# Nanobody variants against a phosphopantetheine transferase domain

A tryptophan on a helix stands out at this binding site, in a neighborhood of small serines, a threonine and a glycine. It belongs to the target, a phosphopantetheine--protein transferase domain protein from Erysipelotrichaceae.

Target sequence: MIGTDIFKINRISLKESLASSILTGDEWEEYRCLRNDEQKKVYLATHFCAKEAIFKATQDQQYLSYEILHKENGSPYVKNHPEIEISISHDGEYVVSFVYIQEK

Starting nanobody: QVQLVESGGGVVQPGRSLRLSCAASGFISRNGSLGWYRQAPGKQRELVASINLASGFIYYADSVKGRFTISRDNSKNTMYLQMNSLKPEDTAVYYCAKITLPILAELYPVWGQGTQVTVSS

Backbone model:
Amino acid sequence: MIGTDIFKINRISLKESLASSILTGDEWEEYRCLRNDEQKKVYLATHFCAKEAIFKATQDQQYLSYEILHKENGSPYVKNHPEIEISISHDGEYVVSFVYIQEK
Amino acid sequence: QVQLVESGGGVVQPGRSLRLSCAASGFISRNGSLGWYRQAPGKQRELVASINLASGFIYYADSVKGRFTISRDNSKNTMYLQMNSLKPEDTAVYYCAKITLPILAELYPVWGQGTQVTVSS
Repeated sequence: MIGTDIFKINRISLKESLASSILTGDEWEEYRCLRNDEQKKVYLATHFCAKEAIFKATQDQQYLSYEILHKENGSPYVKNHPEIEISISHDGEYVVSFVYIQEK
Repeated sequence: QVQLVESGGGVVQPGRSLRLSCAASGFISRNGSLGWYRQAPGKQRELVASINLASGFIYYADSVKGRFTISRDNSKNTMYLQMNSLKPEDTAVYYCAKITLPILAELYPVWGQGTQVTVSS
């Protein structure tokens, strides 16, 4: 199963109601430690875009519950979901994410 | 459509406690959050506390951390705000809200009618 999403970073507002509705607790701890508003916007945009791609691949209405964290080398992974492979890129105004879920 | 009804507001002295209730009717999707907002006279409505319905993450505004506690009783479809050590600056109309994020990171709020909390010496 494949999911993809593209998202314009500047659609993100830095309202706490938005961040707290998108992020899990572990993601929130990463988010709140970011140095500036631009980094916070990119973080929210990448995480929402990735979770939207997961929804498109899974049709899981609980898609905001997926936790997207980063390995030491900076690559993203979905916590407790090794079956979900994810890749995220952003350049300038946009984020793109791809999700692949291995099937039998 | 979900409907939200707040209760438990009133007039109290500083240092006292109140518990607000938000009763929900209808289906509450787990996409987004349930939260408490407040609006003081002449000020913008601000987020006080929320529960992410997908992950269970609880957010508190800095101004209420350690004094307020948000919780849910899923069996009664009710959200609560326990407000301890109330201060005059907590005086506001308190609203509960369901925030839905169906697409494009747009916030789709459903608001209750509001309940007045007045903290006066």

Residues are numbered sequentially along each chain, not by an antibody scheme. The starting nanobody laid its CDR2 loop against that tryptophan, W28, and the target's S20 to G25 stretch, while CDR3 reached the target's F7, R11, L18 and F48. All structures here were computer models, and the effects on binding were predicted from them, not measured.

1. The first design carried I103->R in CDR3, where the isoleucine only grazed the target's F48 and E52. Predicted binding improved, and the mutation was kept. The arginine sat near the target's like-charged K56, and the binder's L107 gained contact with target S17. Neighboring positive charges usually repel, so the arginine's own contacts did not explain the gain.

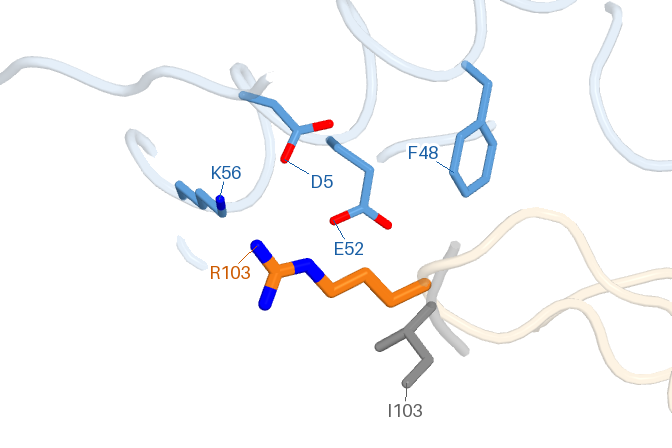
I103->R near target F48, E52 and K56, with the old side chain gray, the new one orange and target residues blue. These views use one predicted model apiece and draw its polar contacts as dashes; the description keeps to bonds found in a majority of the models.

2. F57->I/R103->Q changed that arginine along with a CDR2 phenylalanine that rested on the target's S20, T24, G25 and W28. Computed binding went down sharply from design 1, and the nanobody could not be placed reliably. Isoleucine may cover this patch less well than a flat ring, though the two mutations were not tested separately.

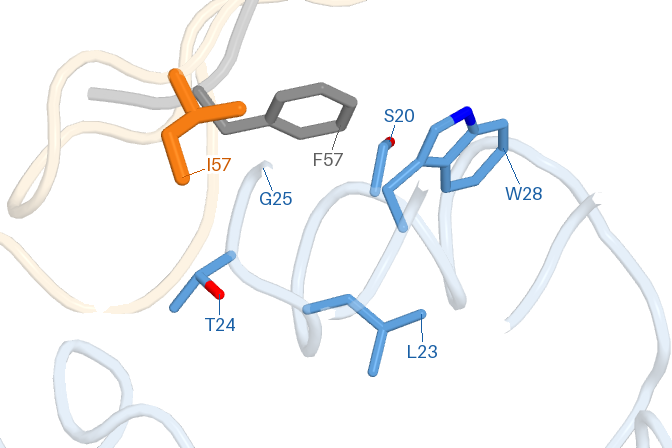
F57->I, overlaid on the earlier pose, with target S20, T24, G25 and W28.

3. S33->I replaced a CDR1 serine that hydrogen-bonded to the target's S21. Predicted binding was essentially unchanged, leaving design 1 the best design so far. The isoleucine packed against target S17, S20 and S21, and binder S55 reached target S65. However, binder Y37 left target S17, and the hydrogen bonds from binder S50 to target S20 and from binder N52 to the target's L23 backbone disappeared. Gains and losses probably canceled.

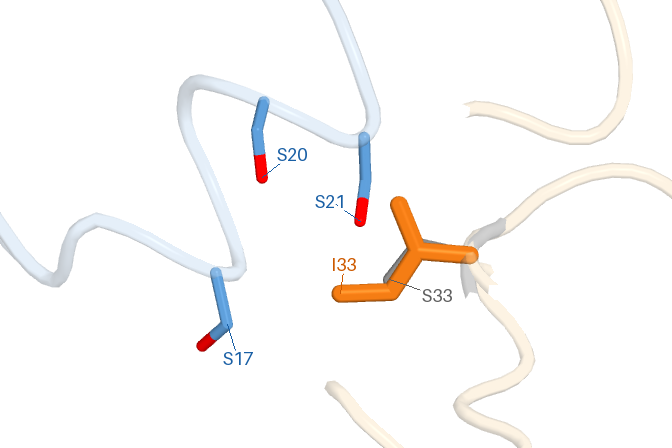
S33->I beside target S17, S20 and S21.

4. N52->Y/F57->I altered two CDR2 residues: the asparagine that hydrogen-bonded to the target backbone at S20, S21 and L23, and the ring against target W28. The pair was predicted to impair binding severely, and no dependable pose emerged. A tyrosine is probably too large to reproduce those short-range bonds, but the missing ring could also have been responsible.

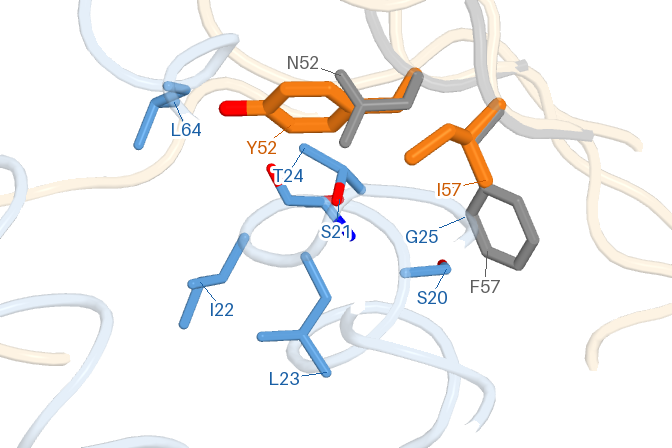
N52->Y/F57->I, overlaid on the earlier pose, with target S20 through G25.

5. N52->Q/F57->V put different side chains at the same backbone-bonding and ring-packing positions. Computed binding fell far below that of design 1, with the nanobody's placement left uncertain. Glutamine keeps the amide but carries it one carbon farther out, and valine offers less surface than phenylalanine. Either might have spoiled the fit.

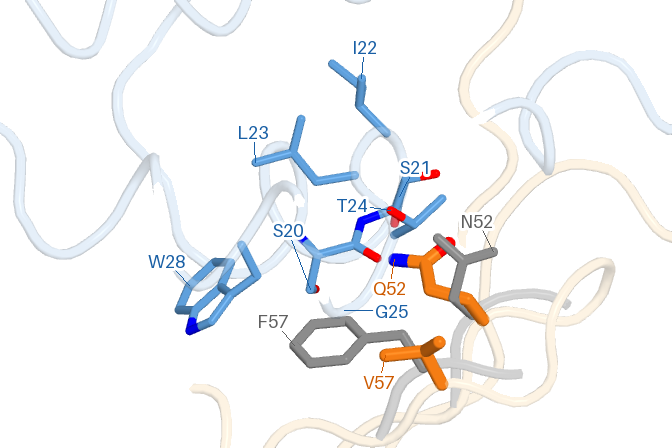
N52->Q/F57->V, overlaid on the earlier pose, with target S20 through G25 and W28.

6. I99->Q changed a CDR3 residue that only brushed the target's S21. Predicted binding was reduced. The glutamine made the same marginal contact, so the interface offered no clear explanation. The isoleucine may help support the shape of the loop.

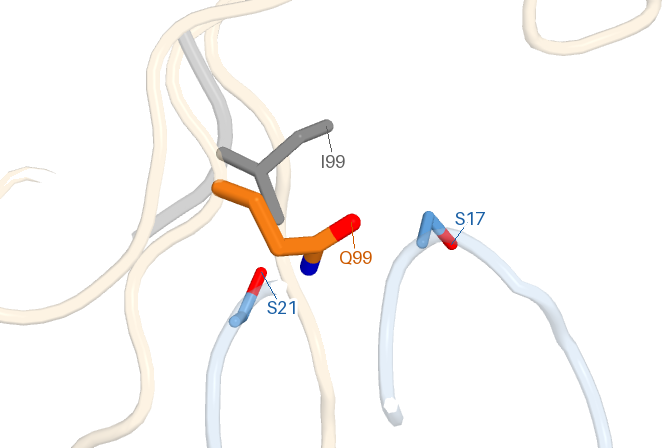
I99->Q near target S17 and S21.

7. F57->Y added just a hydroxyl to the ring lying on target S20, T24, G25 and W28. Computed binding dropped steeply, and the model gave no trustworthy arrangement of the complex. This design isolated position 57 and suggested that aromatic character alone was not enough. The hydroxyl may have lacked room or a hydrogen-bond partner.

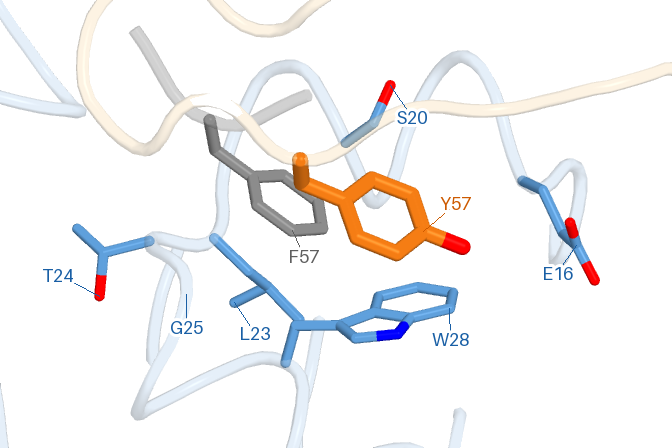
F57->Y with target S20, T24, G25 and W28.

8. A105->G removed a CDR3 methyl group that nestled against the target's F7 and F48. The mutation was predicted to impair binding. Glycine only skimmed target L18 and F48, and binder L107 lost target S17, although binder L104 gained a backbone hydrogen bond to target R11. Less hydrophobic packing and a floppier loop were both plausible causes.

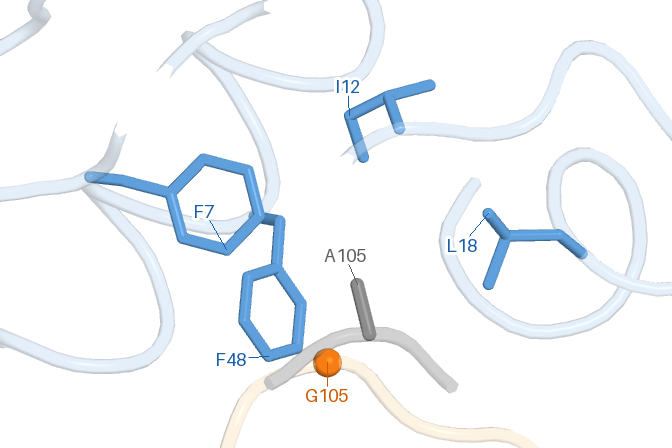
A105->G among target F7, I12, L18 and F48.

9. R30->T/N52->L replaced a CDR1 arginine that touched and hydrogen-bonded to target Q62, together with the asparagine that held the target backbone. Predicted binding was greatly reduced, and no reliable contacts could be read. Leucine is close to asparagine in size, but its side chain cannot form hydrogen bonds. That may have mattered, as may the loss of the arginine.

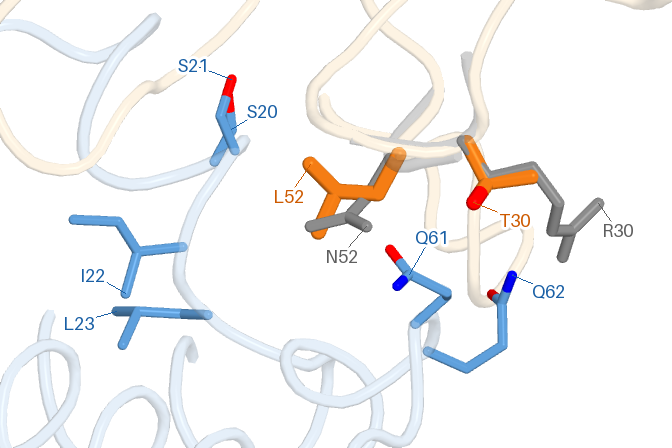
R30->T/N52->L, overlaid on the earlier pose, with target S20, S21, L23 and Q62.

10. S33->D introduced a negative charge where the serine had bonded to target S21. Computed binding went far down, with no convincing pose. Since isoleucine had been tolerated here, losing the hydroxyl was an unlikely explanation. The cost of burying a charge against the helix seemed more probable.

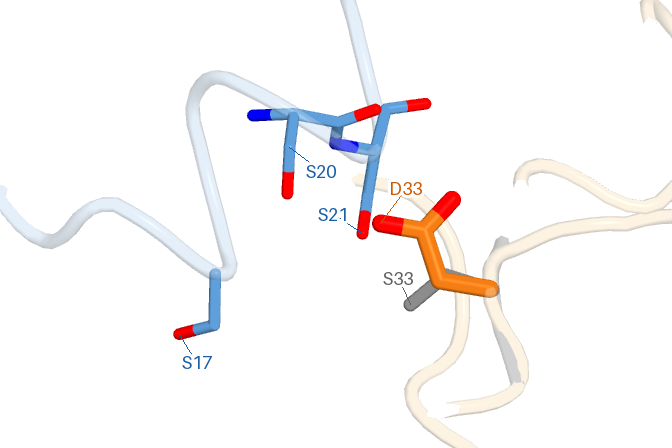
S33->D, overlaid on the earlier pose, with target S17, S20 and S21.

11. F57->H/L104->D swapped the ring beside target W28 and a CDR3 leucine that leaned on target R11. Together they were predicted to impair binding heavily, and the complex was poorly defined. Both mutations made a hydrophobic contact residue polar, which may have been the trouble, but their shares could not be separated.

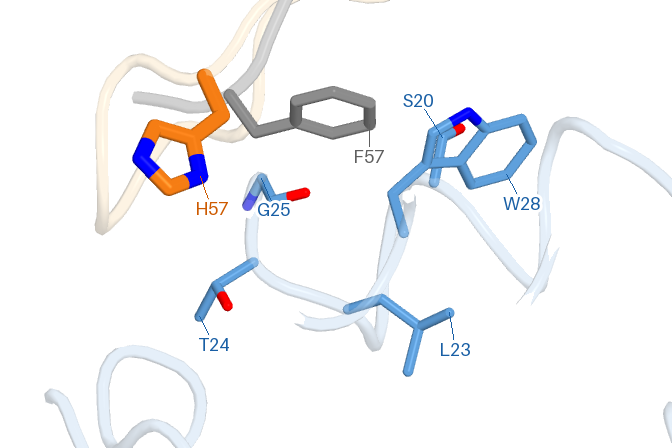
F57->H, overlaid on the earlier pose, with target S20, T24, G25 and W28.

12. N52->W/L107->F enlarged the backbone-bonding asparagine and a CDR3 leucine that lay against target S17 and L18. Predicted binding was far weaker than for design 1, and the nanobody found no well-defined position. Either larger side chain could have crowded the target helix.

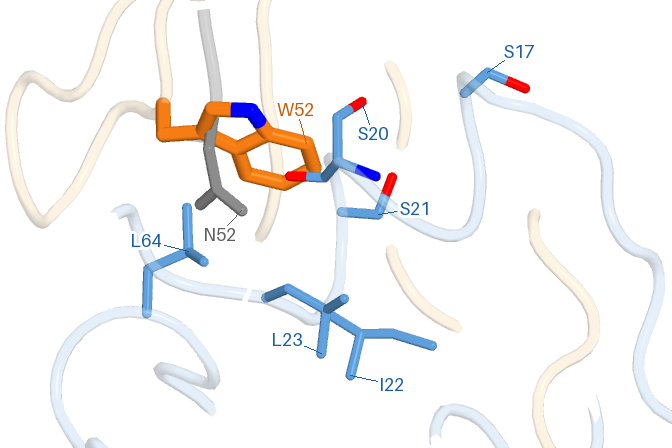
N52->W with target S17, S20 through L23, and L64.

13. N52->Y/L53->H changed the same asparagine and its neighbor, which had no consistent target contact. Computed binding fell sharply, again without a reliable pose. Binder F57 was intact this time, making lost backbone bonds a plausible cause, though an effect of the histidine could not be excluded.

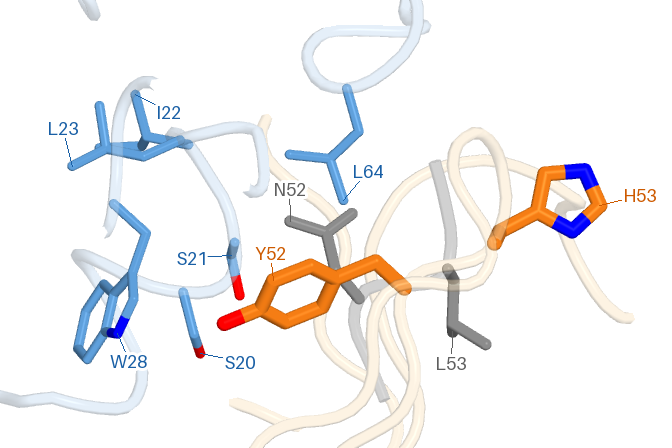
N52->Y/L53->H with target S20 through L23, W28 and L64.

14. L104->E put an acid in place of the leucine on target R11. Predicted binding was reduced, so design 1 remained the best design so far. Despite the opposite charges, the glutamate formed no lasting contact with R11 or any other target residue. Elsewhere, binder N31 gained target Q61 and L64, while binder Y37 and L101 lost target S17 and I22, respectively. Packing against the arginine apparently mattered more than matching its charge.

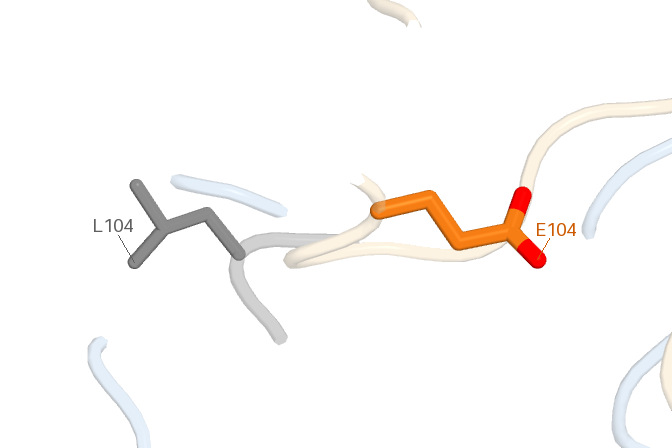
L104->E, with the earlier binder overlaid on the new pose and no target residue near enough to draw.

15. P102->L replaced a CDR3 proline that lightly touched target F48. Computed binding went up, and this became the best design so far. The leucine also made only glancing contact with F48, so contacts did not account for the result. Removing proline's backbone constraint may have let the loop settle better.

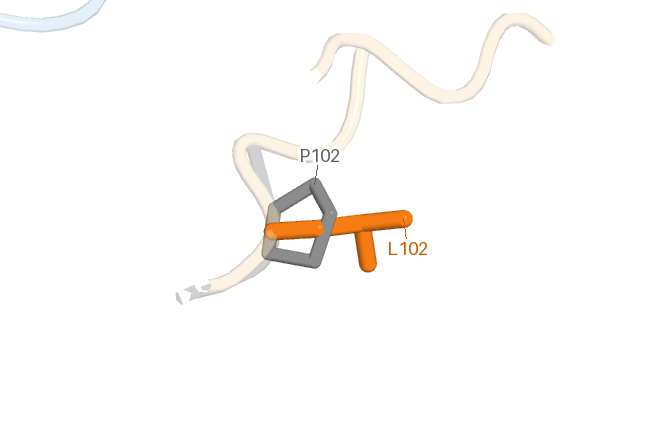
P102->L, with no target residue near enough to draw.

16. S33->I/L104->Y, made on design 15, changed the serine bonded to target S21 and the leucine against target R11. The pair was predicted to improve binding, and both were carried forward. I33 packed against target S17 and S20, Y104 stayed on R11, and binder N31 and S55 picked up target L64 and S65, respectively. Binder N52 lost its bond to target L23, binder F57 left target S20, and a salt bridge that binder R103 had by then formed with target E52 disappeared. Broader packing may have outweighed these losses. S33->I alone had been neutral, but on a different background, so the gain could be assigned only to the pair.

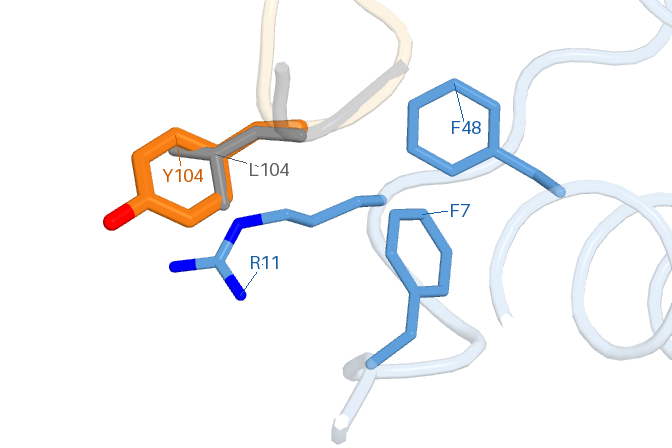
L104->Y with target F7, R11 and F48.

17. A54->R/Y59->F changed a CDR2 alanine resting on target L64 and S65 and a tyrosine against target E16 and W28. Computed binding went down relative to design 16. F59 kept the tyrosine's partners, while R54 packed along target Q61, Q62 and L64 and made hydrogen bonds involving backbone atoms with Q61 and S65. However, binder N31 lost target L64, and binder S55 lost target T24 and S65. The arginine may have displaced its neighbors, though the missing hydroxyl could also have contributed.

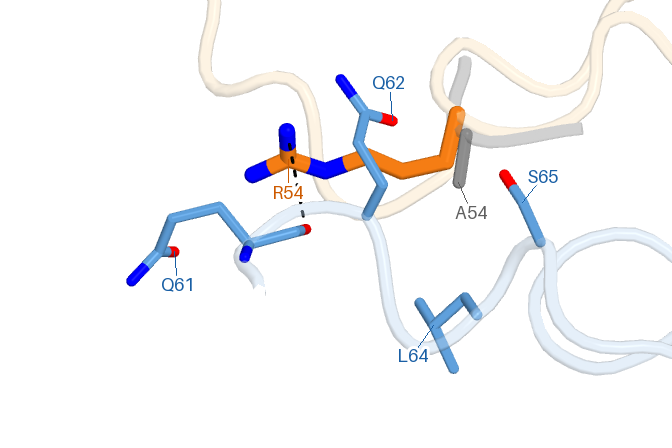
A54->R with target Q61, Q62, L64 and S65.

Design 16 was the best overall. It differed from the start by S33->I/P102->L/I103->R/L104->Y, its predicted binding was far better, and its interface was modelled with confidence.

Final nanobody: QVQLVESGGGVVQPGRSLRLSCAASGFISRNGILGWYRQAPGKQRELVASINLASGFIYYADSVKGRFTISRDNSKNTMYLQMNSLKPEDTAVYYCAKITLLRYAELYPVWGQGTQVTVSS

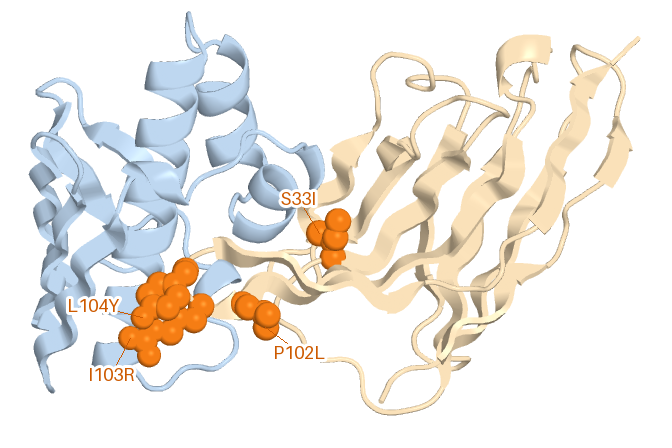
The final complex, with the target pale blue, the binder pale orange and side chains that differ from the start as orange spheres.

Against this target, the predictions favored a closely fitted CDR2, with asparagine at binder position 52 to hydrogen-bond to the target's S20 and S21 backbone, and phenylalanine at 57 to cover target T24, G25 and W28. Every design that changed either had far worse computed binding, even with tyrosine at 57, although 52 was never changed alone. Nearby, binder A54 and Y59 were preferred to an arginine and phenylalanine pair.

In CDR3, the models favored hydrophobic packing: binder L101, A105 and L107 across the target's F7, L18, I22 and F48, and a large uncharged residue, leucine or tyrosine, at 104 against target R11. They also preferred binder I99, L102 and R103, for reasons the contacts left unclear. Binder position 33 accepted serine or isoleucine. The predictions argued against glycine at 105 and against acids at 33 or 104, even with a target arginine close to the latter.